Redesigning a nanobody against the DRBM domain of ribonuclease 3

The target is the DRBM domain of ribonuclease 3 from Phocaeicola vulgatus: NFKSKLIEWSQKNRFEVTFELITQSHDQGYNPTFESEVLVEGISGGKGTGYSKKESQQMAARVALGKIKN

The starting nanobody, numbered sequentially rather than by an antibody scheme: EVQLVESGGGVVQPGGSLRLSCAASGFSIRYYNLYWYRQAAGIERELIASIGHTGRIRYVDSVKGRFTISRDNSENTMYLQMNSLRAEDTGLYYCTAERVYTLDSPDGEDVEYWGQGTLVTVSS

A model of the two together, with the target as the first chain:
């Protein structure tokens, strides 16, 4: 779970990590889509989308974890 | 015991203004992201505005420049100032609160509270 991995990283390294919902789209008319952003020390660590808020948070965390490895 | 209560809805003419309040009890909004949704008859709820626990603000395009979201952590209340109201703004307005992870809460849970809604009617 990418969200859990990023939270573990934040605890170990003492960086504040928070998630915010950016959009919940209704433009498609069928399945809602969600876009979330993760903030690392108040700065964007990445964005993600999904068909649930939890999925969009996991995808945002995946982006942030990729940046940390670099 | 946890409760979000919206207020400030009512009937207003096009071009008018309303200020909605979302008062929280049973928890402190300090560690929550806060959102306003609205629901018109026969339509799914739509996210219209957000204010993060750090103060970051976002709006959907249909309300940008007309609506202003704010929060007052000392009063445990969120607000939505709605100006230049239009007929399409008619609907039931809900506030929500979403718990954020912090370093002091390592087992962060997906906690989300919803209010009952306050009705806004824009008609001549």
């Amino acid at each position: 779970n990418f969200k859990s991995k990023l939270i573990e990283w934040s605890q170990k390294n003492r960086f504040e990590v928070t998630f915010e919902l950016i959009t919940q789209s209704h433009d498609q008319g069928y399945n809602p889509t969600f876009e979330s952003e993760v903030l690392v020390e108040g700065i964007s660590g990445g964005k993600g989308t999904g068909y649930s808020k939890k999925e969009s948070q996991q995808m945002a965390a995946r982006v942030a974890l990729g940046k940390i490895k670099n | 015991e946890v409760q979000l209560v919206e207020s400030g809805g009512g009937v207003v003419q096009p071009g008018g203004s309303l200020r909605l309040s979302c008062a929280a009890s049973g928890f402190s909004i300090r560690y929550y992201n806060l959102y306003w949704y609205r629901q018109a008859a026969g339509i799914e709820r739509e996210l219209i505005a957000s204010i993060g626990h750090t103060g970051r603000i976002r709006y959907v395009d249909s309300v940008k420049g007309r609506f202003t979201i704010s929060r007052d952590n000392s009063e445990n209340t969120m607000y939505l100032q709605m100006n230049s109201l239009r007929a399409e703004d008619t609907g039931l307005y809900y506030c929500t609160a979403e718990r954020v992870y912090t370093l002091d809460s390592p087992d962060g849970e997906d906690v989300e509270y919803w209010g009952q809604g306050t009705l806004v009617t824009v008609s001549s």

All the structures and binding effects described here are computed predictions, and none has been measured.

1. The first variant swaps D to S at position 107 in the binder's CDR3 loop, where the aspartate has no lasting contact with the target. Upon this swap, the complex is predicted to form about as readily as before. The serine finds no partner either, which probably explains the indifference. The starting design remains the parent, the best design so far and the base for the next variant.

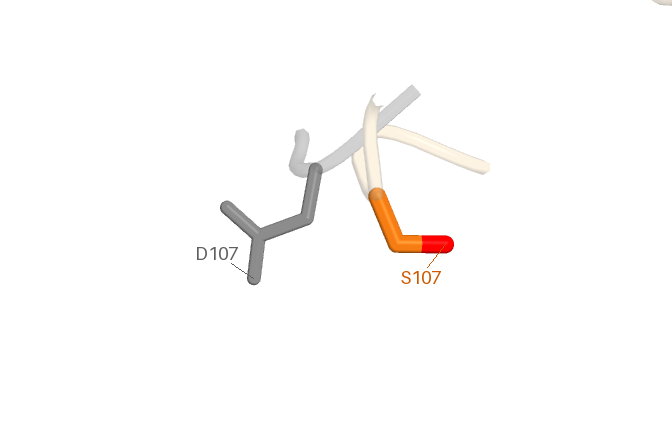
D to S at position 107, with the old side chain gray and the new one orange; target residues, blue in these close-ups, are too distant to appear here. Here and below, any dashes link polar atoms that lie close in one sampled model; the text follows the consensus of the predictions, so the two can differ.

2. Three CDR3 swaps come together: E to D at position 98, V to D at position 100 and E to D at position 112. Both glutamates form salt bridges with target K53, and the valine rests against target T18. The predicted verdict: severe impairment. No reliable bound arrangement emerges. Aspartate is one carbon shorter than glutamate and may not reach the lysine, while position 100 may tolerate a charge poorly.

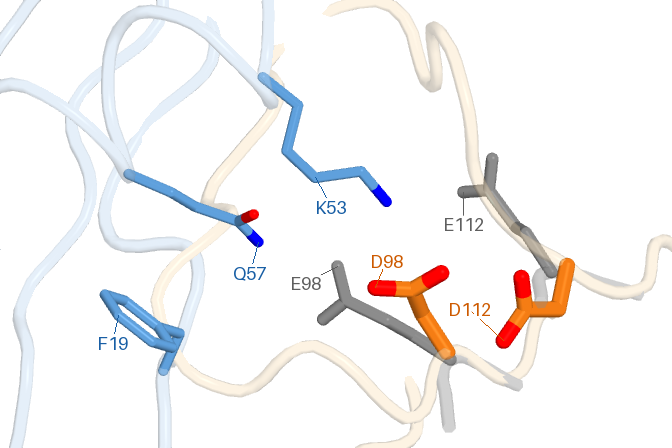
E to D at positions 98 and 112, overlaid on the parent's pose beside target F19, K53 and Q57.

3. Next is G to H at position 52 in CDR2, where the glycine grazes target E20. In terms of predicted binding, this is a step backward from the parent. The variant cannot be placed on the target with confidence, but a plausible reason is that a bulky ring does not fit here.

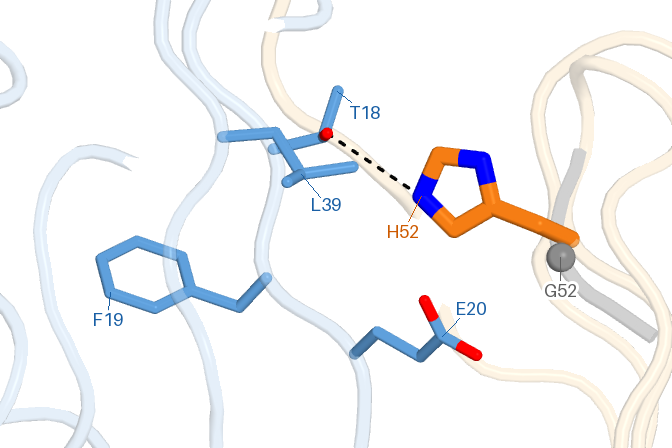
G to H at position 52, near target T18, F19, E20 and L39.

4. This variant pairs V to I at position 100 with L to P at position 103. The valine touches target T18, while the leucine lies against target R14, F15 and E16 and hydrogen-bonds to E16 through its backbone. The predicted effect on binding is strongly positive, and this becomes the parent. I100 keeps the T18 contact, and P103 keeps R14 and F15. Binder N33, R56 and E98 gain polar contacts with target T18, E20 and Q57 respectively, though binder Y37 loses its bond to target Q24. Isoleucine may fill its site better while proline stiffens the loop, but their shares cannot be separated.

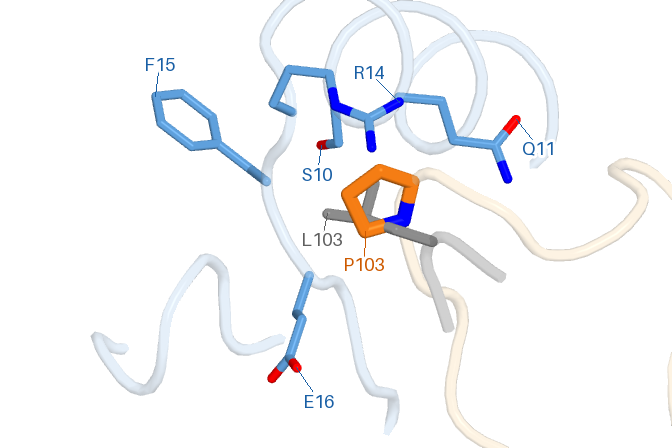
L to P at position 103, with target S10, Q11, R14, F15 and E16.

5. In CDR1, N to V at position 33 replaces a side chain that hydrogen-bonds to target T18 and the backbone of target F19. With valine introduced, the predicted affinity rises, making this the new parent. V33 sits against target E20, and binder Y101 gains a hydrogen bond to target K3 as binder T102 loses one to target Q11. The asparagine's bonds may have barely repaid the cost of shedding water, leaving a small nonpolar group the better fit.

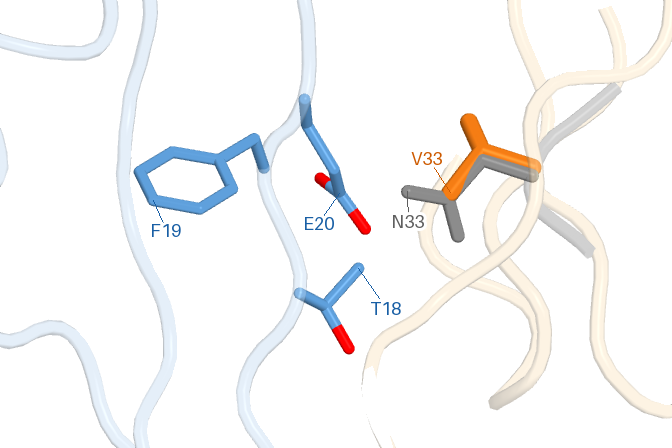
N to V at position 33, beside target T18, F19 and E20.

6. G to T at position 108 adds a side chain at a CDR3 site with no stable target contact. The swap is predicted to have essentially no effect on binding. T108 does reach target I7, but binder Y101 loses its bond to target K3, among other shifts. Gains and losses may cancel, and the parent stays.

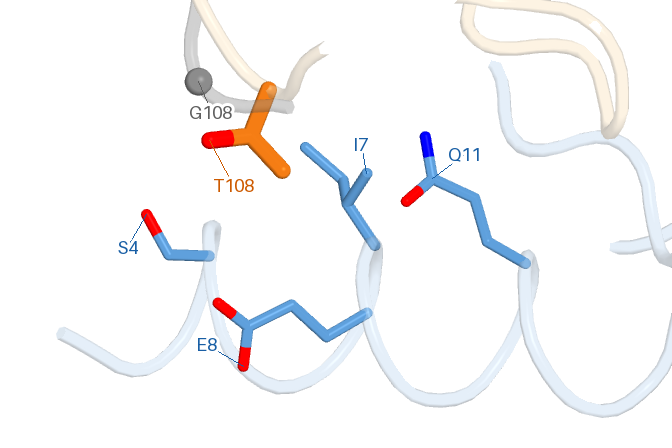
G to T at position 108, with target S4, I7, E8 and Q11.

7. Here the swaps are V to T at position 33, I to V at position 100 and P to R at position 103. On the target, the valine touches E20, the isoleucine T18, and the proline R14 and F15. Upon these swaps, the modelled complex forms far less readily. T33 only skims the target, V100 meets target E16 and T18, and R103 keeps just target R14. Looser packing and two neighbouring arginines could both contribute.

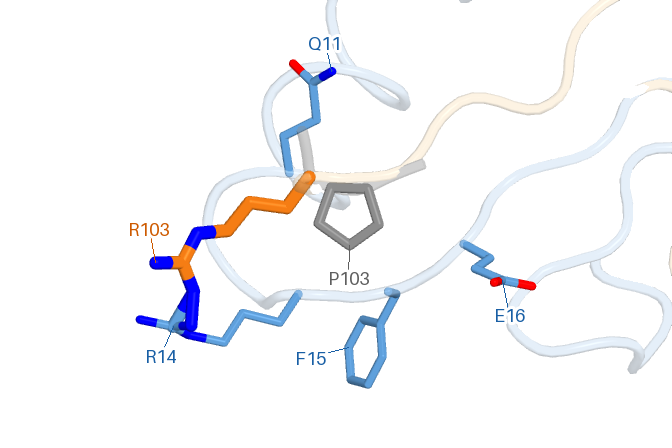
P to R at position 103, near target Q11, R14, F15 and E16.

8. P to T at position 106 changes a CDR3 proline that brushes target Q11. The prediction for this swap: a probable wash. T106 makes no lasting contact, suggesting that this side chain contributes little in the current parent, which is kept.

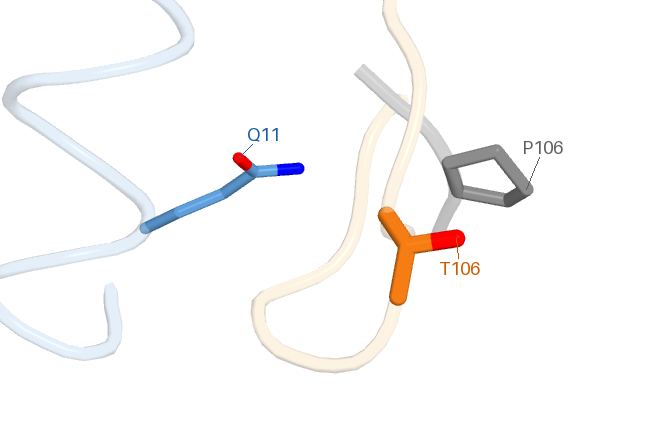
P to T at position 106, beside target Q11.

9. This variant combines E to Q at position 98, I to V at position 100 and P to R at position 103. The glutamate pairs with target K53 and hydrogen-bonds to target Q57, while the other two cover target T18, R14 and F15. For computed binding, the trio is a long step backward. Q98 retains only a hydrogen bond to K53, whereas V100 and R103 keep their predecessors' partners. The lost charge pair and a more flexible loop are both candidate causes.

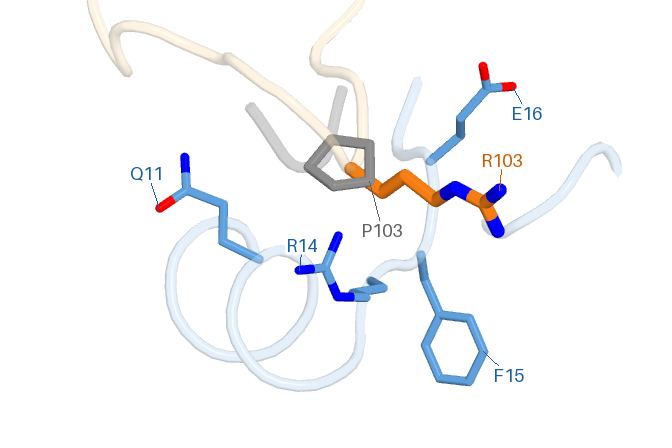
P to R at position 103, with target Q11, R14, F15 and E16.

10. I to V at position 100 now comes with D to Y at position 104 and D to S at position 107. In the parent's CDR3, I100 touches target T18, D104 forms a salt bridge with target R14, and D107 lies near the similarly charged target E8. The expected effect on binding is negative. V100 contacts target E16 and T18, Y104 hardly reaches R14, and S107 has no regular partner. Losing the salt bridge and a methyl group may outweigh any relief from repulsion.

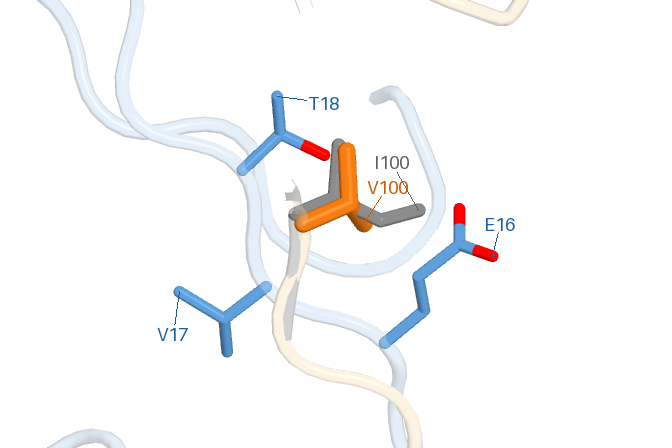
I to V at position 100, next to target E16, V17 and T18.

11. Two glycines change: G to S at position 52, which grazes target E20, and G to T at position 108, which has no steady partner. With both introduced, the predicted affinity holds steady, and neither is carried forward. S52 still only grazes E20, and T108 again leans on target I7. Serine seems small enough for a site where histidine was not tolerated.

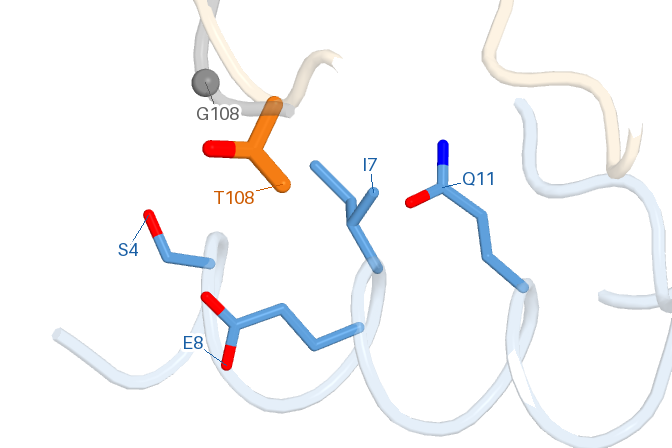
G to T at position 108, near target S4, I7, E8 and Q11.

12. I to V at position 100 and P to L at position 103 restore the starting residues at the sites touching target T18, R14 and F15. The pair is predicted to weaken binding greatly. V100 still meets T18, but L103 makes only glancing contact with target Q11 and R14. This mirrors variant 4 and supports the idea that isoleucine and proline together seat the loop.

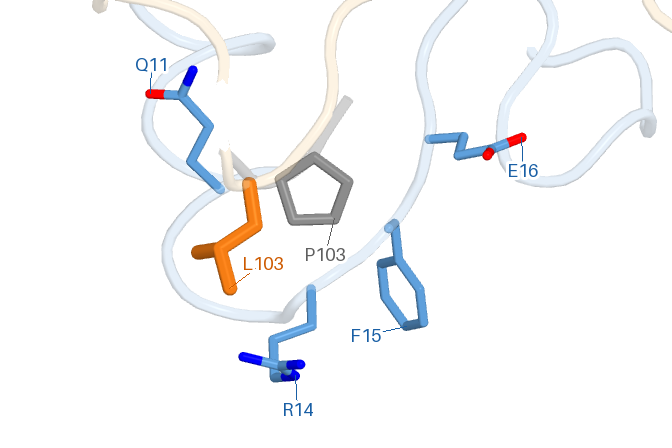
P to L at position 103, with target Q11, R14, F15 and E16.

13. Y to N at position 31 replaces a CDR1 tyrosine that has no persistent target contact. After the swap, the complex is expected to form about as readily as the parent's. N31 is equally unengaged, so the position probably lies outside the working interface. The parent is unchanged.

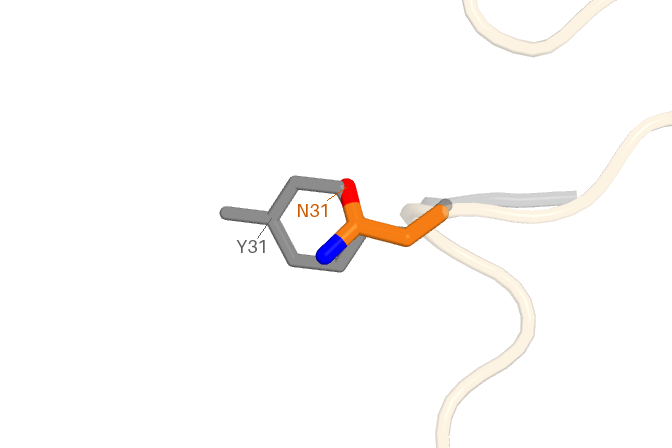
Y to N at position 31, with no target residue near enough to draw.

14. P to G at position 103 is paired with E to Q at position 112. The proline rests on target R14 and F15, and the glutamate forms a salt bridge with target K53. The computed verdict: probable impairment. G103 barely meets the target, and Q112 holds K53 by a hydrogen bond alone. Glycine's flexibility, the missing charge or both could be responsible.

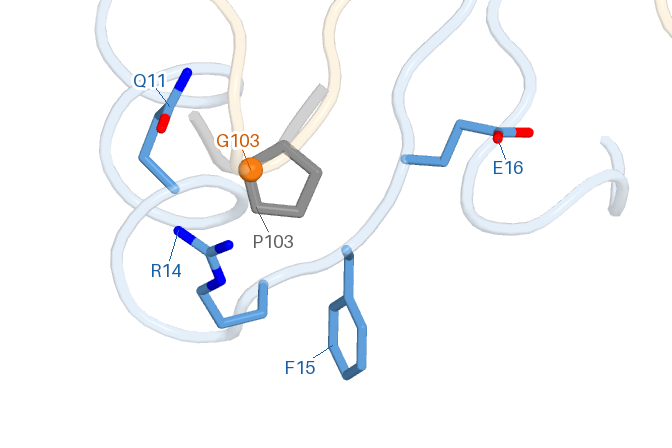
P to G at position 103, beside target Q11, R14, F15 and E16.

15. R to A at position 58 trims a CDR2 arginine that lies against target I22, pairs with target E37 and sits near the positive target K47. In terms of predicted binding, this falls far behind the parent. The nanobody shifts on the target: A58 touches target L21, binder Y35 loses its hold on that leucine, and binder V33 leaves target E20. New contacts elsewhere apparently fail to compensate, suggesting that the arginine anchors the binder's orientation.

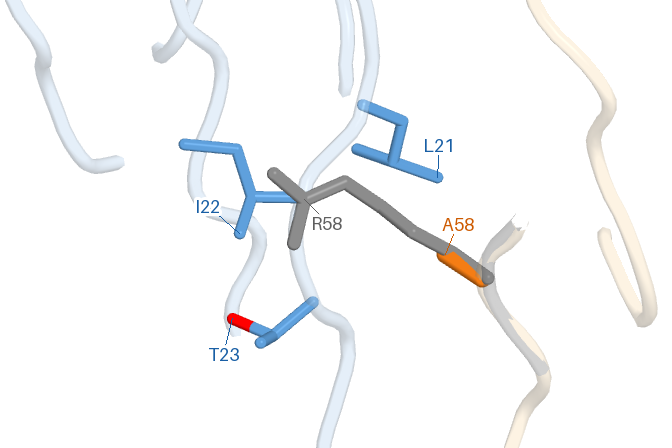
R to A at position 58, with the parent overlaid on the variant's pose near target L21, I22 and T23.

16. Y to I at position 35 in CDR1 comes with H to R at position 53 in CDR2. The tyrosine presses against target L21 and hydrogen-bonds to its backbone, while the histidine bonds to target E16 and touches target T18. The modelled effect on binding is strongly negative. There is no trustworthy pose to inspect. Isoleucine's side chain cannot supply the tyrosine's hydrogen bond, and arginine may be too long for its site, so either could be at fault.

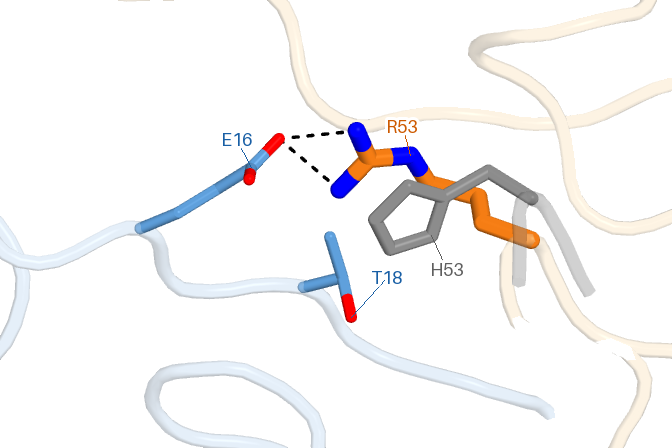
H to R at position 53, with target E16 and T18.

17. Y to F at position 32 in CDR1 joins G to S at position 52 and G to T at position 108. Of the old residues, only G52 has even a slight contact, with target E20. With all three introduced, the predicted affinity rises, and the variant becomes the parent. S52 grazes E20, T108 meets target I7, and the backbone of binder D107 gains a bond to target Q11. The only difference from the neutral variant 11 is F32, which appears to tip the balance in this combination. It has no stable target contact, so the contacts do not explain why.

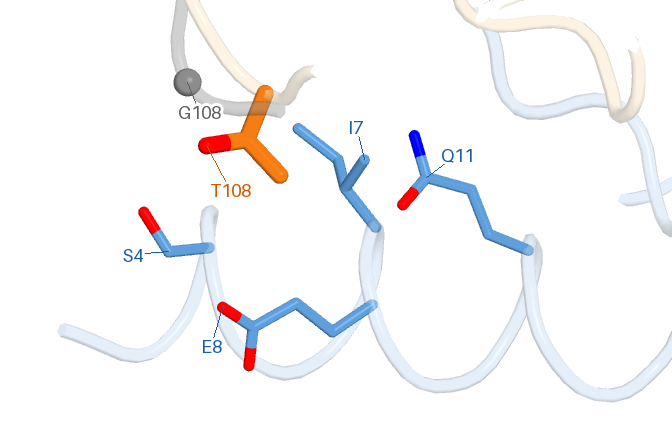
G to T at position 108, alongside target S4, I7, E8 and Q11.

18. E to Q at position 98 is combined with P to T at position 106. The glutamate engages target K53 and Q57, and the proline's backbone now hydrogen-bonds to target Q11. The pair is predicted to weaken binding. Q98 keeps only a hydrogen bond to K53, T106 merely brushes Q11, and binder D104 and D110 lose salt bridges to target R14 and K54. The swap at 106 was neutral in an earlier parent, making the lost charge the likelier cause, though the proline may matter more here.

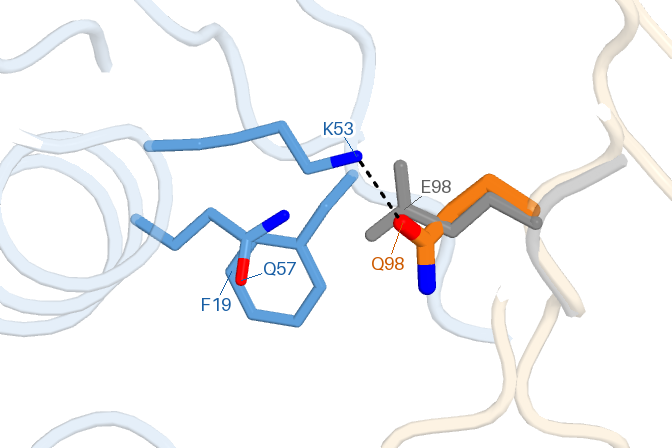
E to Q at position 98, near target F19, K53 and Q57.

The best design overall is variant 17, predicted to bind far better than the start. It carries F32, V33, S52, I100, P103 and T108.

Its sequence: EVQLVESGGGVVQPGGSLRLSCAASGFSIRYFVLYWYRQAAGIERELIASISHTGRIRYVDSVKGRFTISRDNSENTMYLQMNSLRAEDTGLYYCTAERIYTPDSPDTEDVEYWGQGTLVTVSS

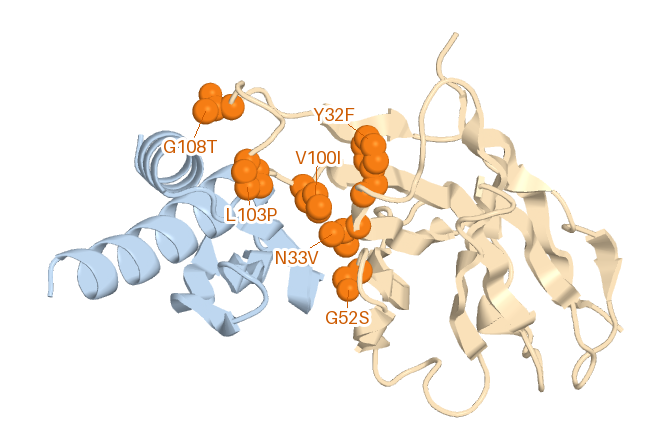
The whole final complex, with the target pale blue, the binder pale orange and the side chains that differ from the start as orange spheres.

Along the target's strands, the predictions favor a binder that mixes packing with well-placed polar groups. The clearest anchor is arginine at 58, long enough to lie on target I22 and pair with target E20 and E37. A small nonpolar valine suits position 33. Binder Y35, on target L21, and H53, on target E16 and T18, are worth keeping, although they were only changed together.

In CDR3, the predictions favor isoleucine at 100 together with proline at 103, covering target T18, R14 and F15. They also favor acids facing the target's positive residues, with glutamates at 98 and 112 for K53 and aspartate at 104 for R14, though this evidence comes from combined swaps. Phenylalanine at 32 helps alongside S52 and T108, while single swaps at 31, 106 and 107 made little difference. The changes to avoid, by these predictions, are bulk at 52, truncating R58, breaking up the I100 and P103 pair, and shortening or neutralizing the glutamates that reach target K53.